The target was CheY, a chemotaxis-family two-component response regulator from Nocardioides.

Target sequence: MTSGQRPDTPRPAGAGGEGTPGPLRVLVADDFEPVRMLAVRMLQKLGYSEIEEAEDGQQAVDALAARRFDLLFLDLSMPKLSGQDVVRWLRSHPDRSDGLSIVVISASAHAERPVLNELGVTHVLPKPFRSQEIADVIKAIYGPA

Starting minibinder sequence: MSRDESEKEKLKAEIREFLRFLAEQLEDFPDESPLYDKLIDAFEYLLKLYDSLSRGDDGSEIRRLRFKFEAFIKSNPDLVEEARRLRRRRRR

The predicted pose of the binder on its target:
């Protein structure tokens, strides 16, 4: 088997190890306000305070173009630009996607698996989610390997 | 402006408002609270109800989903009482 793959994901050891130095800058993109609020509230409860929201894919792209983020929670089914469109934009803008981890929020993760595989997204959060599920996904990205 | 469409939008707004309330409450409850799991389960159920309502166009389905929403509220009085208590504390 080839060993030529190079992960570009953040290195969990050291980068955000023990007590994550400084707050992550998080973008939450979902067009349904109660789900977006749920995500924001759970992130705040986990100690994250640098949280920006996007109500559609265009707002998500606008935010990503204007500021650097460490973590993106992204719904696929958004108006204007879909979550797939946002990921495609990120793939074509490595200066914005370098160091960015993406978690897809999905109502139908099973049905969306082919799309997720095509996008190369490795982290999925079914909605609705619990704060522990958010904590686990963040630990998977930034915790010890 | 059809009666079924108006009833659908009214019910969607009621469910959306309760979902917003549930999201707000999760900030006020510790993860270890006995109500925390109930809040999440309630959110999950009502989100599914909202999704079903969004797909439904006929009046009998809208009425069925209204009955389900009202039955859920009646079956979860501690959630409703806690919601009313927190709203009254705002400026009451």
């Amino acid at each position: 088997m080839t060993s030529g793959q190079r992960p570009d994901t953040p290195r969990p050891a050291g980068a955000g190890g023990e007590g994550t130095p400084g707050p992550l800058r998080v973008l939450v993109a979902d067009d349904f306000e109660p789900v977006r609020m749920l995500a924001v509230r759970m992130l705040q409860k986990l100690g994250y305070s640098e949280i920006e929201e996007a109500e559609d894919g265009q707002q998500a792209v606008d935010a990503l173009a204007a500021r650097r983020f460490d973590l993106l929670f992204l719904d696929l089914s958004m108006p204007k630009l879909s979550g797939q469109d946002v990921v495609r934009w990120l793939r074509s803008h490595p200066d914005r996607s370098d160091g960015l981890s993406i978690v897809v929020i999905s109502a139908s993760a099973h049905a969306e698996r082919p799309v997720l595989n095509e996008l190369g997204v490795t982290h999925v959060l079914p909605k609705p989610f619990r704060s522990q599920e958010i904590a686990d996904v963040i630990k998977a990205i930034y915790g010890p390997a | 402006m059809s009666r079924d469409e108006s009833e659908k939008e009214k019910l969607k707004a009621e469910i959306r408002e309760f979902l917003r309330f549930l999201a707000e409450q999760l900030e006020d409850f510790p993860d270890e609270s006995p109500l925390y799991d109930k809040l999440i389960d309630a959110f999950e159920y009502l989100l599914k109800l909202y999704d079903s309502l969004s797909r439904g166009d006929d009046g009998s389905e809208i009425r069925r989903l209204r009955f389900k929403f009202e039955a859920f509220i009646k079956s979860n009085p501690d959630l409703v009482e806690e919601a009313r208590r927190l709203r009254r504390r705002r400026r009451r």

All structures and binding outcomes described here were computed rather than measured.

## Variant 1

Asp37Glu and Glu44Ile altered helix 2 of the starting binder, the initial template. Asp37 had formed a salt bridge with the target's Arg130, and Glu44 had rested against its Pro128. Predicted association was on par with that of the template, which was retained. Glu37 preserved the bridge and Ile44 reached both target residues, but small losses elsewhere may have offset any benefit.

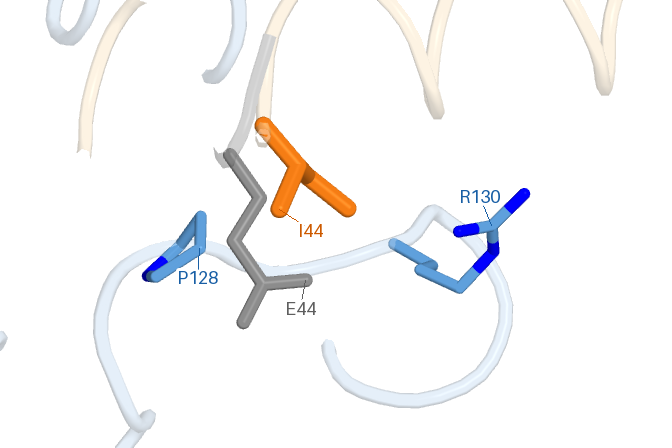
Glu44Ile beside Pro128 and Arg130, with the old side chain gray, the new one orange and target residues blue. The close-ups each come from a single predicted structure, whose polar contacts are dashed; the text counts only contacts that most of the models share.

## Variant 2

Arg20Asn replaced a helix 1 residue that paired with the target's Glu33 and lay against Met37; Leu47Asp replaced a helix 2 residue touching its Phe32, Val35 and Lys127. Grafting these onto the template greatly loosened the predicted grip. Asn20 reached only Pro34, and Asp47 scarcely met leucine's former partners. A carboxylate probably suited this largely nonpolar patch poorly.

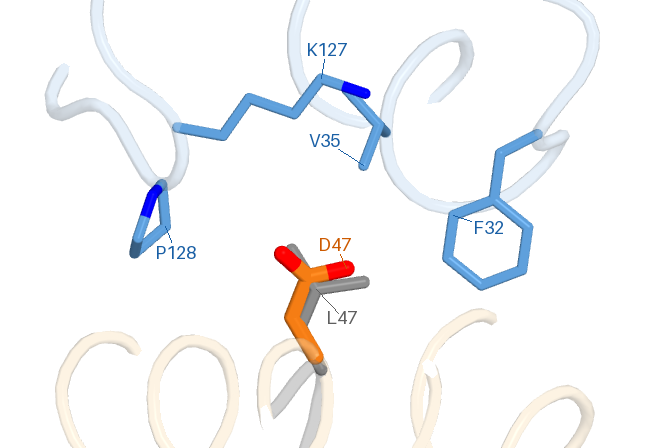
Leu47Asp with the target's Phe32, Val35, Lys127 and Pro128.

## Variant 3

This variant combined Glu24Pro, Pro30Leu, Phe43Leu and Glu44Ile. On the target, Glu24 had touched Met37, the loop residue Pro30 had grazed Lys45, and Phe43 had covered Pro34, Val35, Leu38 and, like Glu44, Pro128. The mutations appeared to compromise predicted binding severely. Leu43 only brushed Leu38, and Leu30 had no stable partner. Lost aromatic packing was a plausible cause, as was a proline within helix 1, although Pro24 still touched Met37.

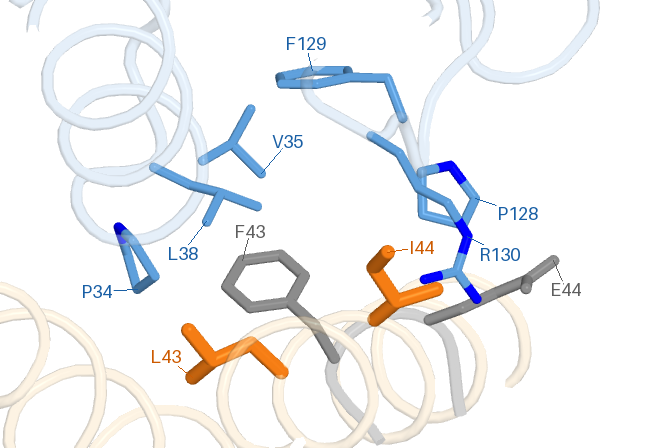
Phe43Leu and Glu44Ile near the target's Pro34, Val35, Leu38, Pro128 and Arg130.

## Variant 4

Phe29Leu changed a loop residue whose backbone hydrogen-bonded to the target's Lys45, while Leu47Arg changed the leucine facing Phe32, Val35 and Lys127. The binder showed a large loss in predicted affinity. Leu29 made no lasting contact, Arg47 kept only Phe32, and the binder's Asp31 lost its salt bridge to Lys45. As in variant 2, charge at position 47 seemed unwelcome, though the loop may also have contributed.

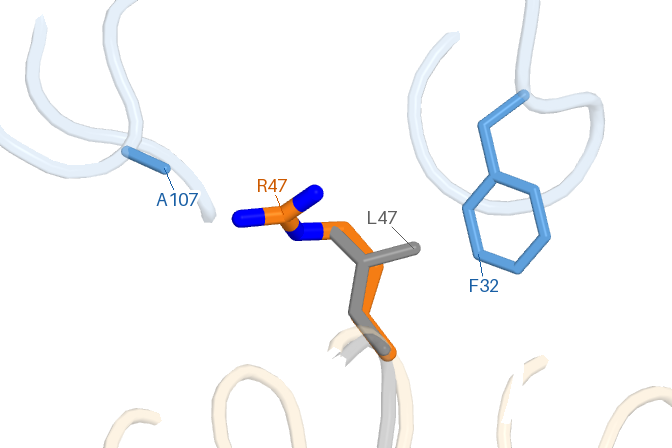
Leu47Arg near the target's Phe32 and Ala107, with the old binder laid onto the new pose.

## Variant 5

Leu26Met and Asp31Glu lengthened two side chains. Leu26 had contacted the target's Leu38, while Asp31 had bridged to its Lys45 and hydrogen-bonded to Ser131. The modelled interaction suffered. Met26 still met Leu38, but Glu31 gave up Lys45 and bonded to Arg130 and Ser131. The shorter aspartate may have been better placed to hold both Lys45 and Ser131.

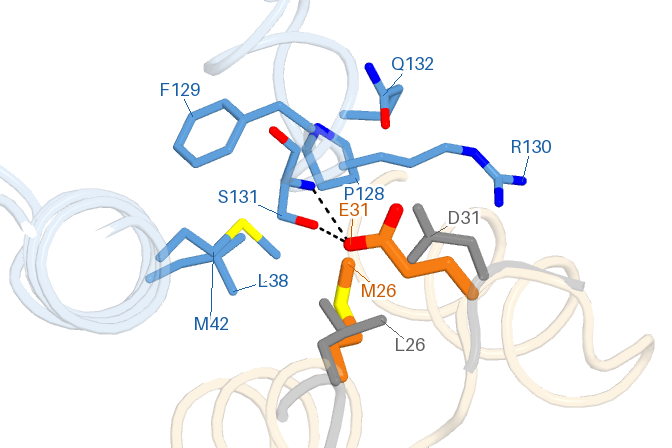
Asp31Glu and Leu26Met near the target's Leu38, Arg130 and Ser131, with the old binder laid onto the new pose.

## Variant 6

Asp31Glu returned with Asp37Met, Ile40Ala and Phe43Gln. Asp31 had held the target's Lys45 and Ser131, Asp37 and Ile40 had engaged Arg130, and Phe43 had covered the patch around Leu38. Predicted association was strongly disfavored relative to the template. No reliable binding arrangement emerged, so new contacts could not be assigned. Stripping nonpolar bulk from positions 40 and 43 was one possible cause.

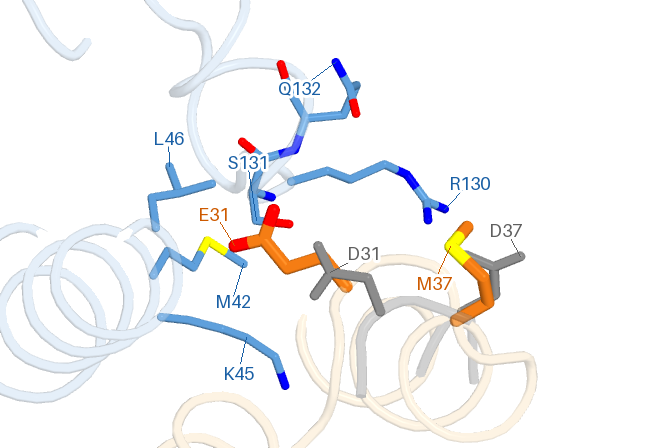
Asp31Glu and Asp37Met near the target's Lys45, Arg130 and Ser131, with the variant laid onto the template's pose.

## Variant 7

The mutations were Glu27Leu, Phe29Val, Glu44Ile and Tyr50Arg. These binder residues had engaged, respectively, the target's Arg41 by a salt bridge, Lys45 through the backbone, Pro128 and Phe32. Introducing them loosened the predicted grip. Leu27 lay against Leu38 and Arg41 but could not pair with the charge, and Val29 lost Lys45. Ile44 and Arg50 kept their partners, pointing tentatively to the missing polar links.

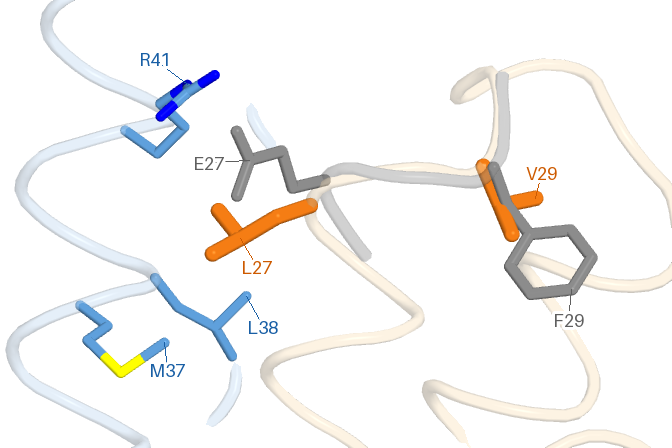
Glu27Leu and Phe29Val near the target's Met37, Leu38 and Arg41, with the old binder laid onto the new pose.

## Variant 8

Arg20Phe and Glu44Leu made two charged positions nonpolar. Arg20 had engaged the target's Glu33 and Met37, and Glu44 its Pro128. The pair appeared to weaken predicted binding. Leu44 added Arg130, while Phe20 touched Glu33 and Pro34 but lost Met37. The Glu33 salt bridge also disappeared, and the ring's packing may not have compensated.

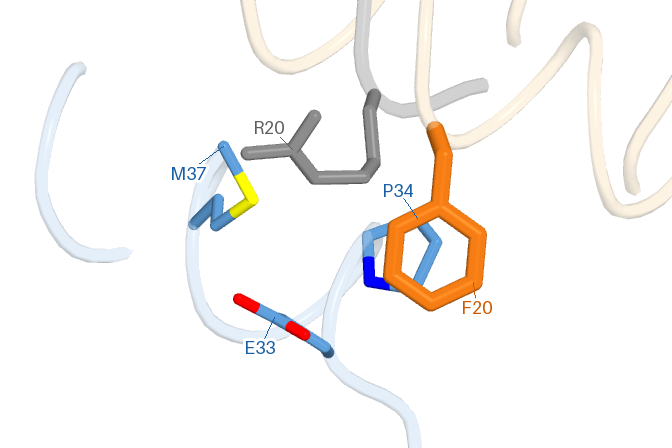
Arg20Phe with the target's Glu33, Pro34 and Met37.

## Variant 9

Ile40Phe and Tyr50His both lay in helix 2, where Ile40 had touched the target's Arg130 and Tyr50 its Phe32. The binder showed a gain in predicted affinity and became the template. Phe40 spread across Pro128, Phe129 and Arg130, while His50 retained Phe32. Broader coverage of this target loop by an aromatic ring was the likelier explanation, although neither mutation was tested alone.

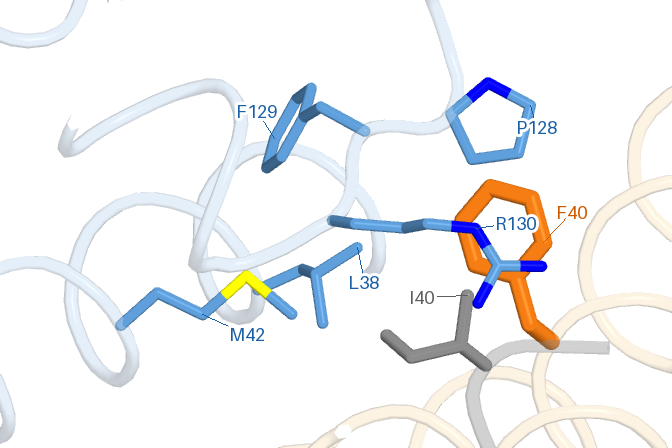
Ile40Phe with the target's Leu38, Met42, Pro128, Phe129 and Arg130.

## Variant 10

This variant carried Arg16Gly, Glu24Trp, Leu26Asp and Phe43Met. Arg16 had lain against the target's Phe32 and Pro34, Glu24 had grazed Met37, and Leu26 and Phe43 had shared Leu38. The modelled interaction suffered heavily. Gly16 and Trp24 made only glancing contacts, and Met43 retained just Pro128. Asp26 formed a salt bridge with Lys45, which apparently could not make up for the lost packing.

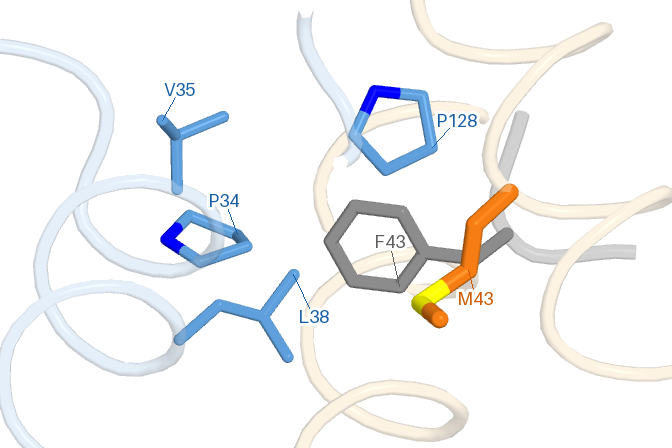
Phe43Met with the target's Pro34, Val35, Leu38 and Pro128.

## Variant 11

Arg20Gly, Glu27Arg, Asp37His and Glu44Arg replaced the binder's partners for the target's Glu33, Arg41, Arg130 and Pro128, respectively. Predicted association was disfavored relative to the template. Gly20 lost contact, Arg27 moved to Met37, and His37 hydrogen-bonded to Arg130. Arg44 gained a salt bridge with the target's Glu133 but approached the like-charged Arg130. Adding positive charge opposite an arginine-bearing surface, and emptying position 20, probably outweighed the new bonds.

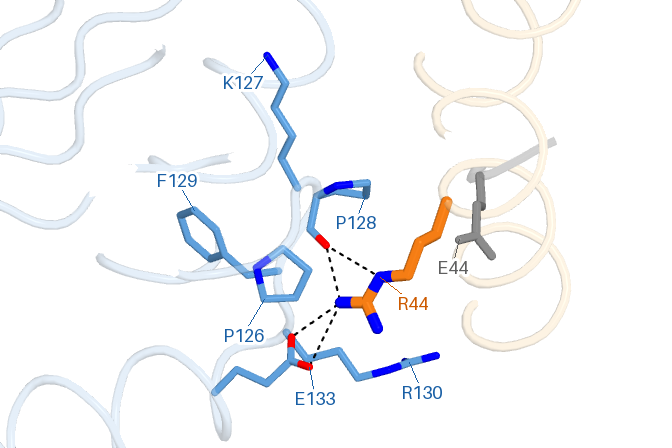
Glu44Arg with the target's Pro126, Pro128, Arg130 and Glu133.

## Variant 12

Ala23Val enlarged a helix 1 residue facing the target's Met37, and Asp37Leu replaced a salt-bridge partner of its Arg130. Grafting both onto the template improved the predicted grip, and they were carried forward. Val23 reached Leu38 as well as Met37, whereas Leu37 only skimmed Arg130. Valine plausibly filled space against the target helix, and the bridge from binder position 37 seemed dispensable.

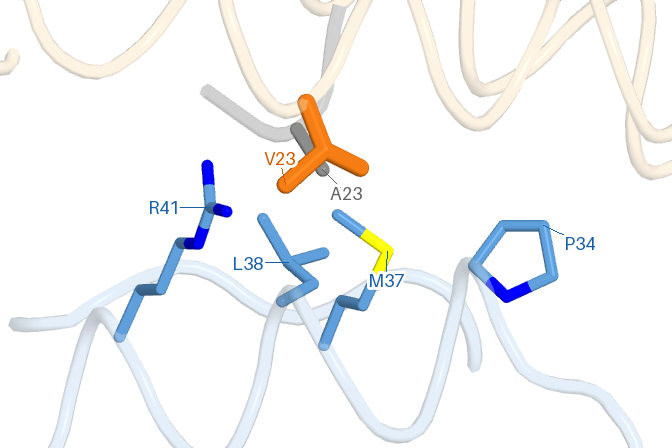
Ala23Val with the target's Pro34, Met37, Leu38 and Arg41.

## Variant 13

Phe29Tyr, Phe43Trp, Glu44Asp and Asp51Phe were introduced together. Phe29 had grazed the target's Lys45, Phe43 had covered Pro34, Leu38 and Pro128, Glu44 had touched Pro128, and Asp51 had no stable partner. The set appeared to compromise predicted binding severely. Yet Trp43 added Val35 and Phe51 reached Ala107, while the binder's Leu47 lost Lys127. The contacts did not explain so large a drop; crowding by tryptophan was only a possibility.

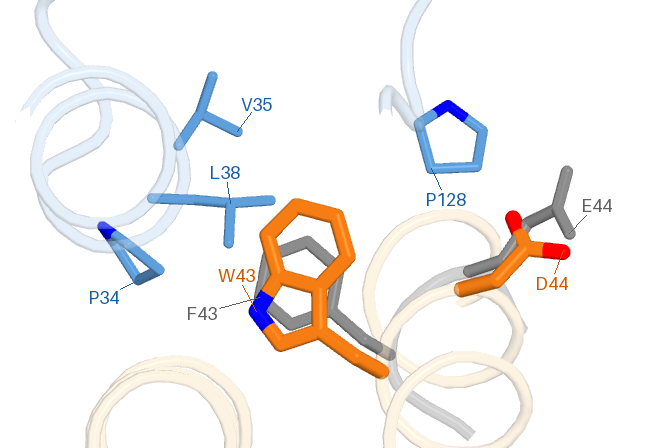
Phe43Trp and Glu44Asp with the target's Pro34, Val35, Leu38 and Pro128.

## Variant 14

Leu47Ile and Asp51Glu were conservative mutations in helix 2. Leu47 had spanned the target's Phe32, Val35, Lys127 and Pro128, while Asp51 had been unengaged. The binder showed a loss in predicted affinity. Glu51 touched Ala107, but Ile47 held only Phe32 and Val35. Isoleucine branches closer to the backbone, suggesting that leucine's shape mattered as well as its hydrophobicity.

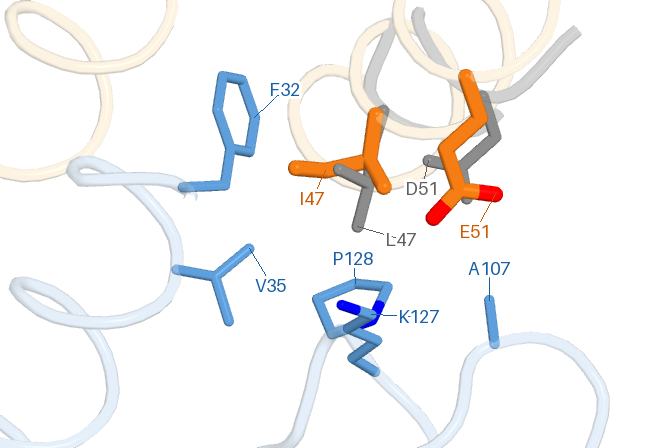
Leu47Ile and Asp51Glu with the target's Phe32, Val35, Ala107, Lys127 and Pro128.

## Variant 15

Arg20Leu and Glu27Asp altered the residues bridging to the target's Glu33 and Arg41, while Ile73Lys and Ser75Lys changed helix 3 positions with no stable target contact. The modelled interaction benefited, and this variant became the template. Leu20 covered Glu33, Pro34 and Met37, and the binder's Arg16 took over the Glu33 bridge. Asp27 both paired with and lay against Arg41, while the lysines stayed unengaged. Unlike earlier replacements of Arg20, leucine kept Met37, which may have helped, though its effect was not isolated.

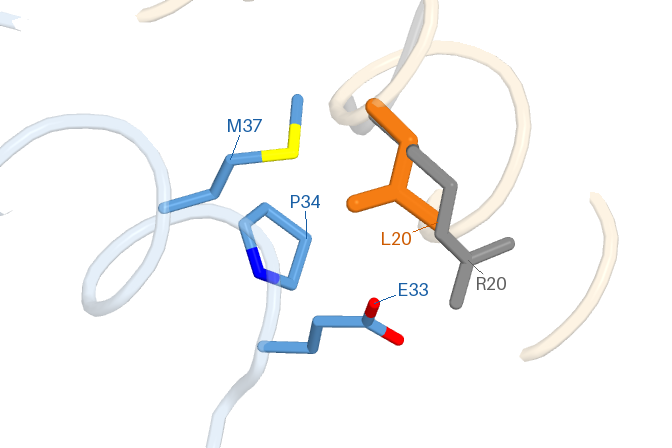
Arg20Leu with the target's Glu33, Pro34 and Met37.

## Variant 16

Asp57Lys lay in a binder loop and Leu86Ile in helix 4, and neither original residue had engaged the target. Predicted association was on par with that of the template, which was kept. The new side chains likewise found no partner, consistent with positions outside the interface.

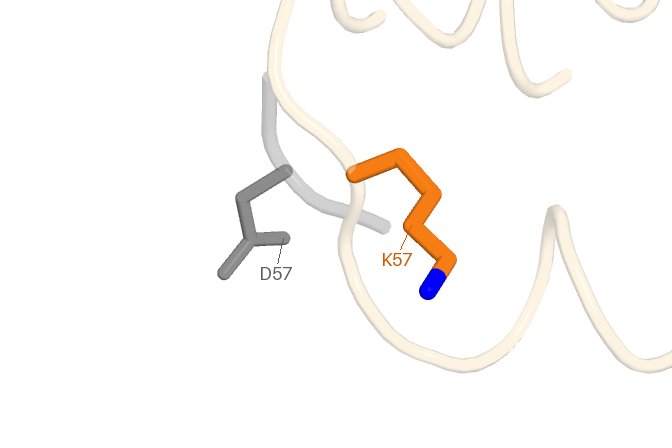
Asp57Lys, with no target residue close enough to be drawn.

## Variant 17

This variant combined Arg16Tyr, Glu24Lys, Glu32Leu and Glu44Leu. Arg16 had bridged to the target's Glu33 and touched Phe32 and Pro34; Glu24 had grazed Met37 and Arg41, Glu32 had grazed Arg130, and Glu44 had contacted Pro128. The mutations greatly loosened the predicted grip. Tyr16 kept Phe32 and Pro34 but offered Glu33 only a hydrogen bond. Lys24 touched Met37, Leu32 disengaged and Leu44 retained Pro128. Losing the salt bridge, along with acidic residues near target arginines, probably weakened charge complementarity.

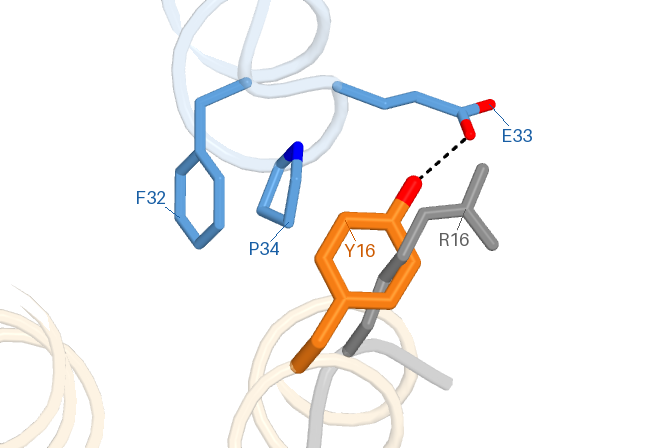
Arg16Tyr with the target's Phe32, Glu33 and Pro34.

## What the predictions favored

The best design was variant 15, which carried Arg20Leu, Ala23Val, Glu27Asp, Asp37Leu, Ile40Phe, Tyr50His, Ile73Lys and Ser75Lys. It was predicted to bind far better than the starting design, with a confidently modelled interface.

Final sequence: MSRDESEKEKLKAEIREFLLFLVEQLDDFPDESPLYLKLFDAFEYLLKLHDSLSRGDDGSEIRRLRFKFEAFKKKNPDLVEEARRLRRRRRR

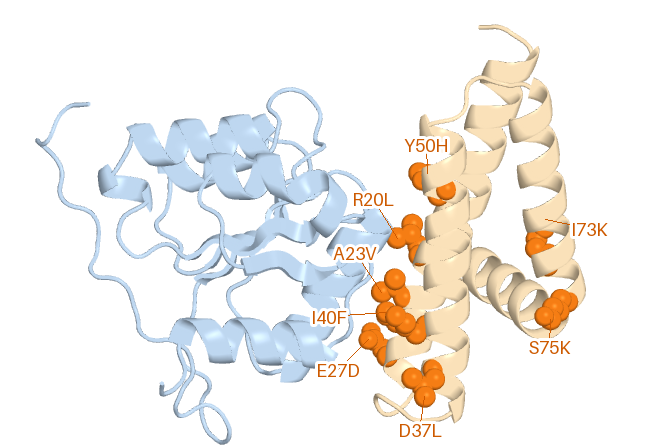
The final complex, with the target pale blue, the binder pale orange and side chains that differ from the start as orange spheres.

The predictions favored a closely fitted nonpolar center. From binder helix 1, Leu19, Leu20 and Val23 covered the target's Phe32, Pro34, Met37 and Leu38. From helix 2, Phe40 lay across the target loop from Pro128 to Arg130, Phe43 and Leu47 spanned the surface between that loop and the target helix, and His50 met Phe32. Around this center, the preferred charges were binder Arg16 opposite target Glu33, Asp27 opposite Arg41, and Asp31 between Lys45 and Ser131.

Because mutations were always combined, individual preferences remained inferences. The predictions argued against replacing the binder's Phe43 or Leu47, even conservatively, and against lengthening Asp31 or giving up the charges at positions 16 and 27. Added positive charge near the target's Arg41 and Arg130 also seemed best avoided, whereas binder position 37 did not need its acid.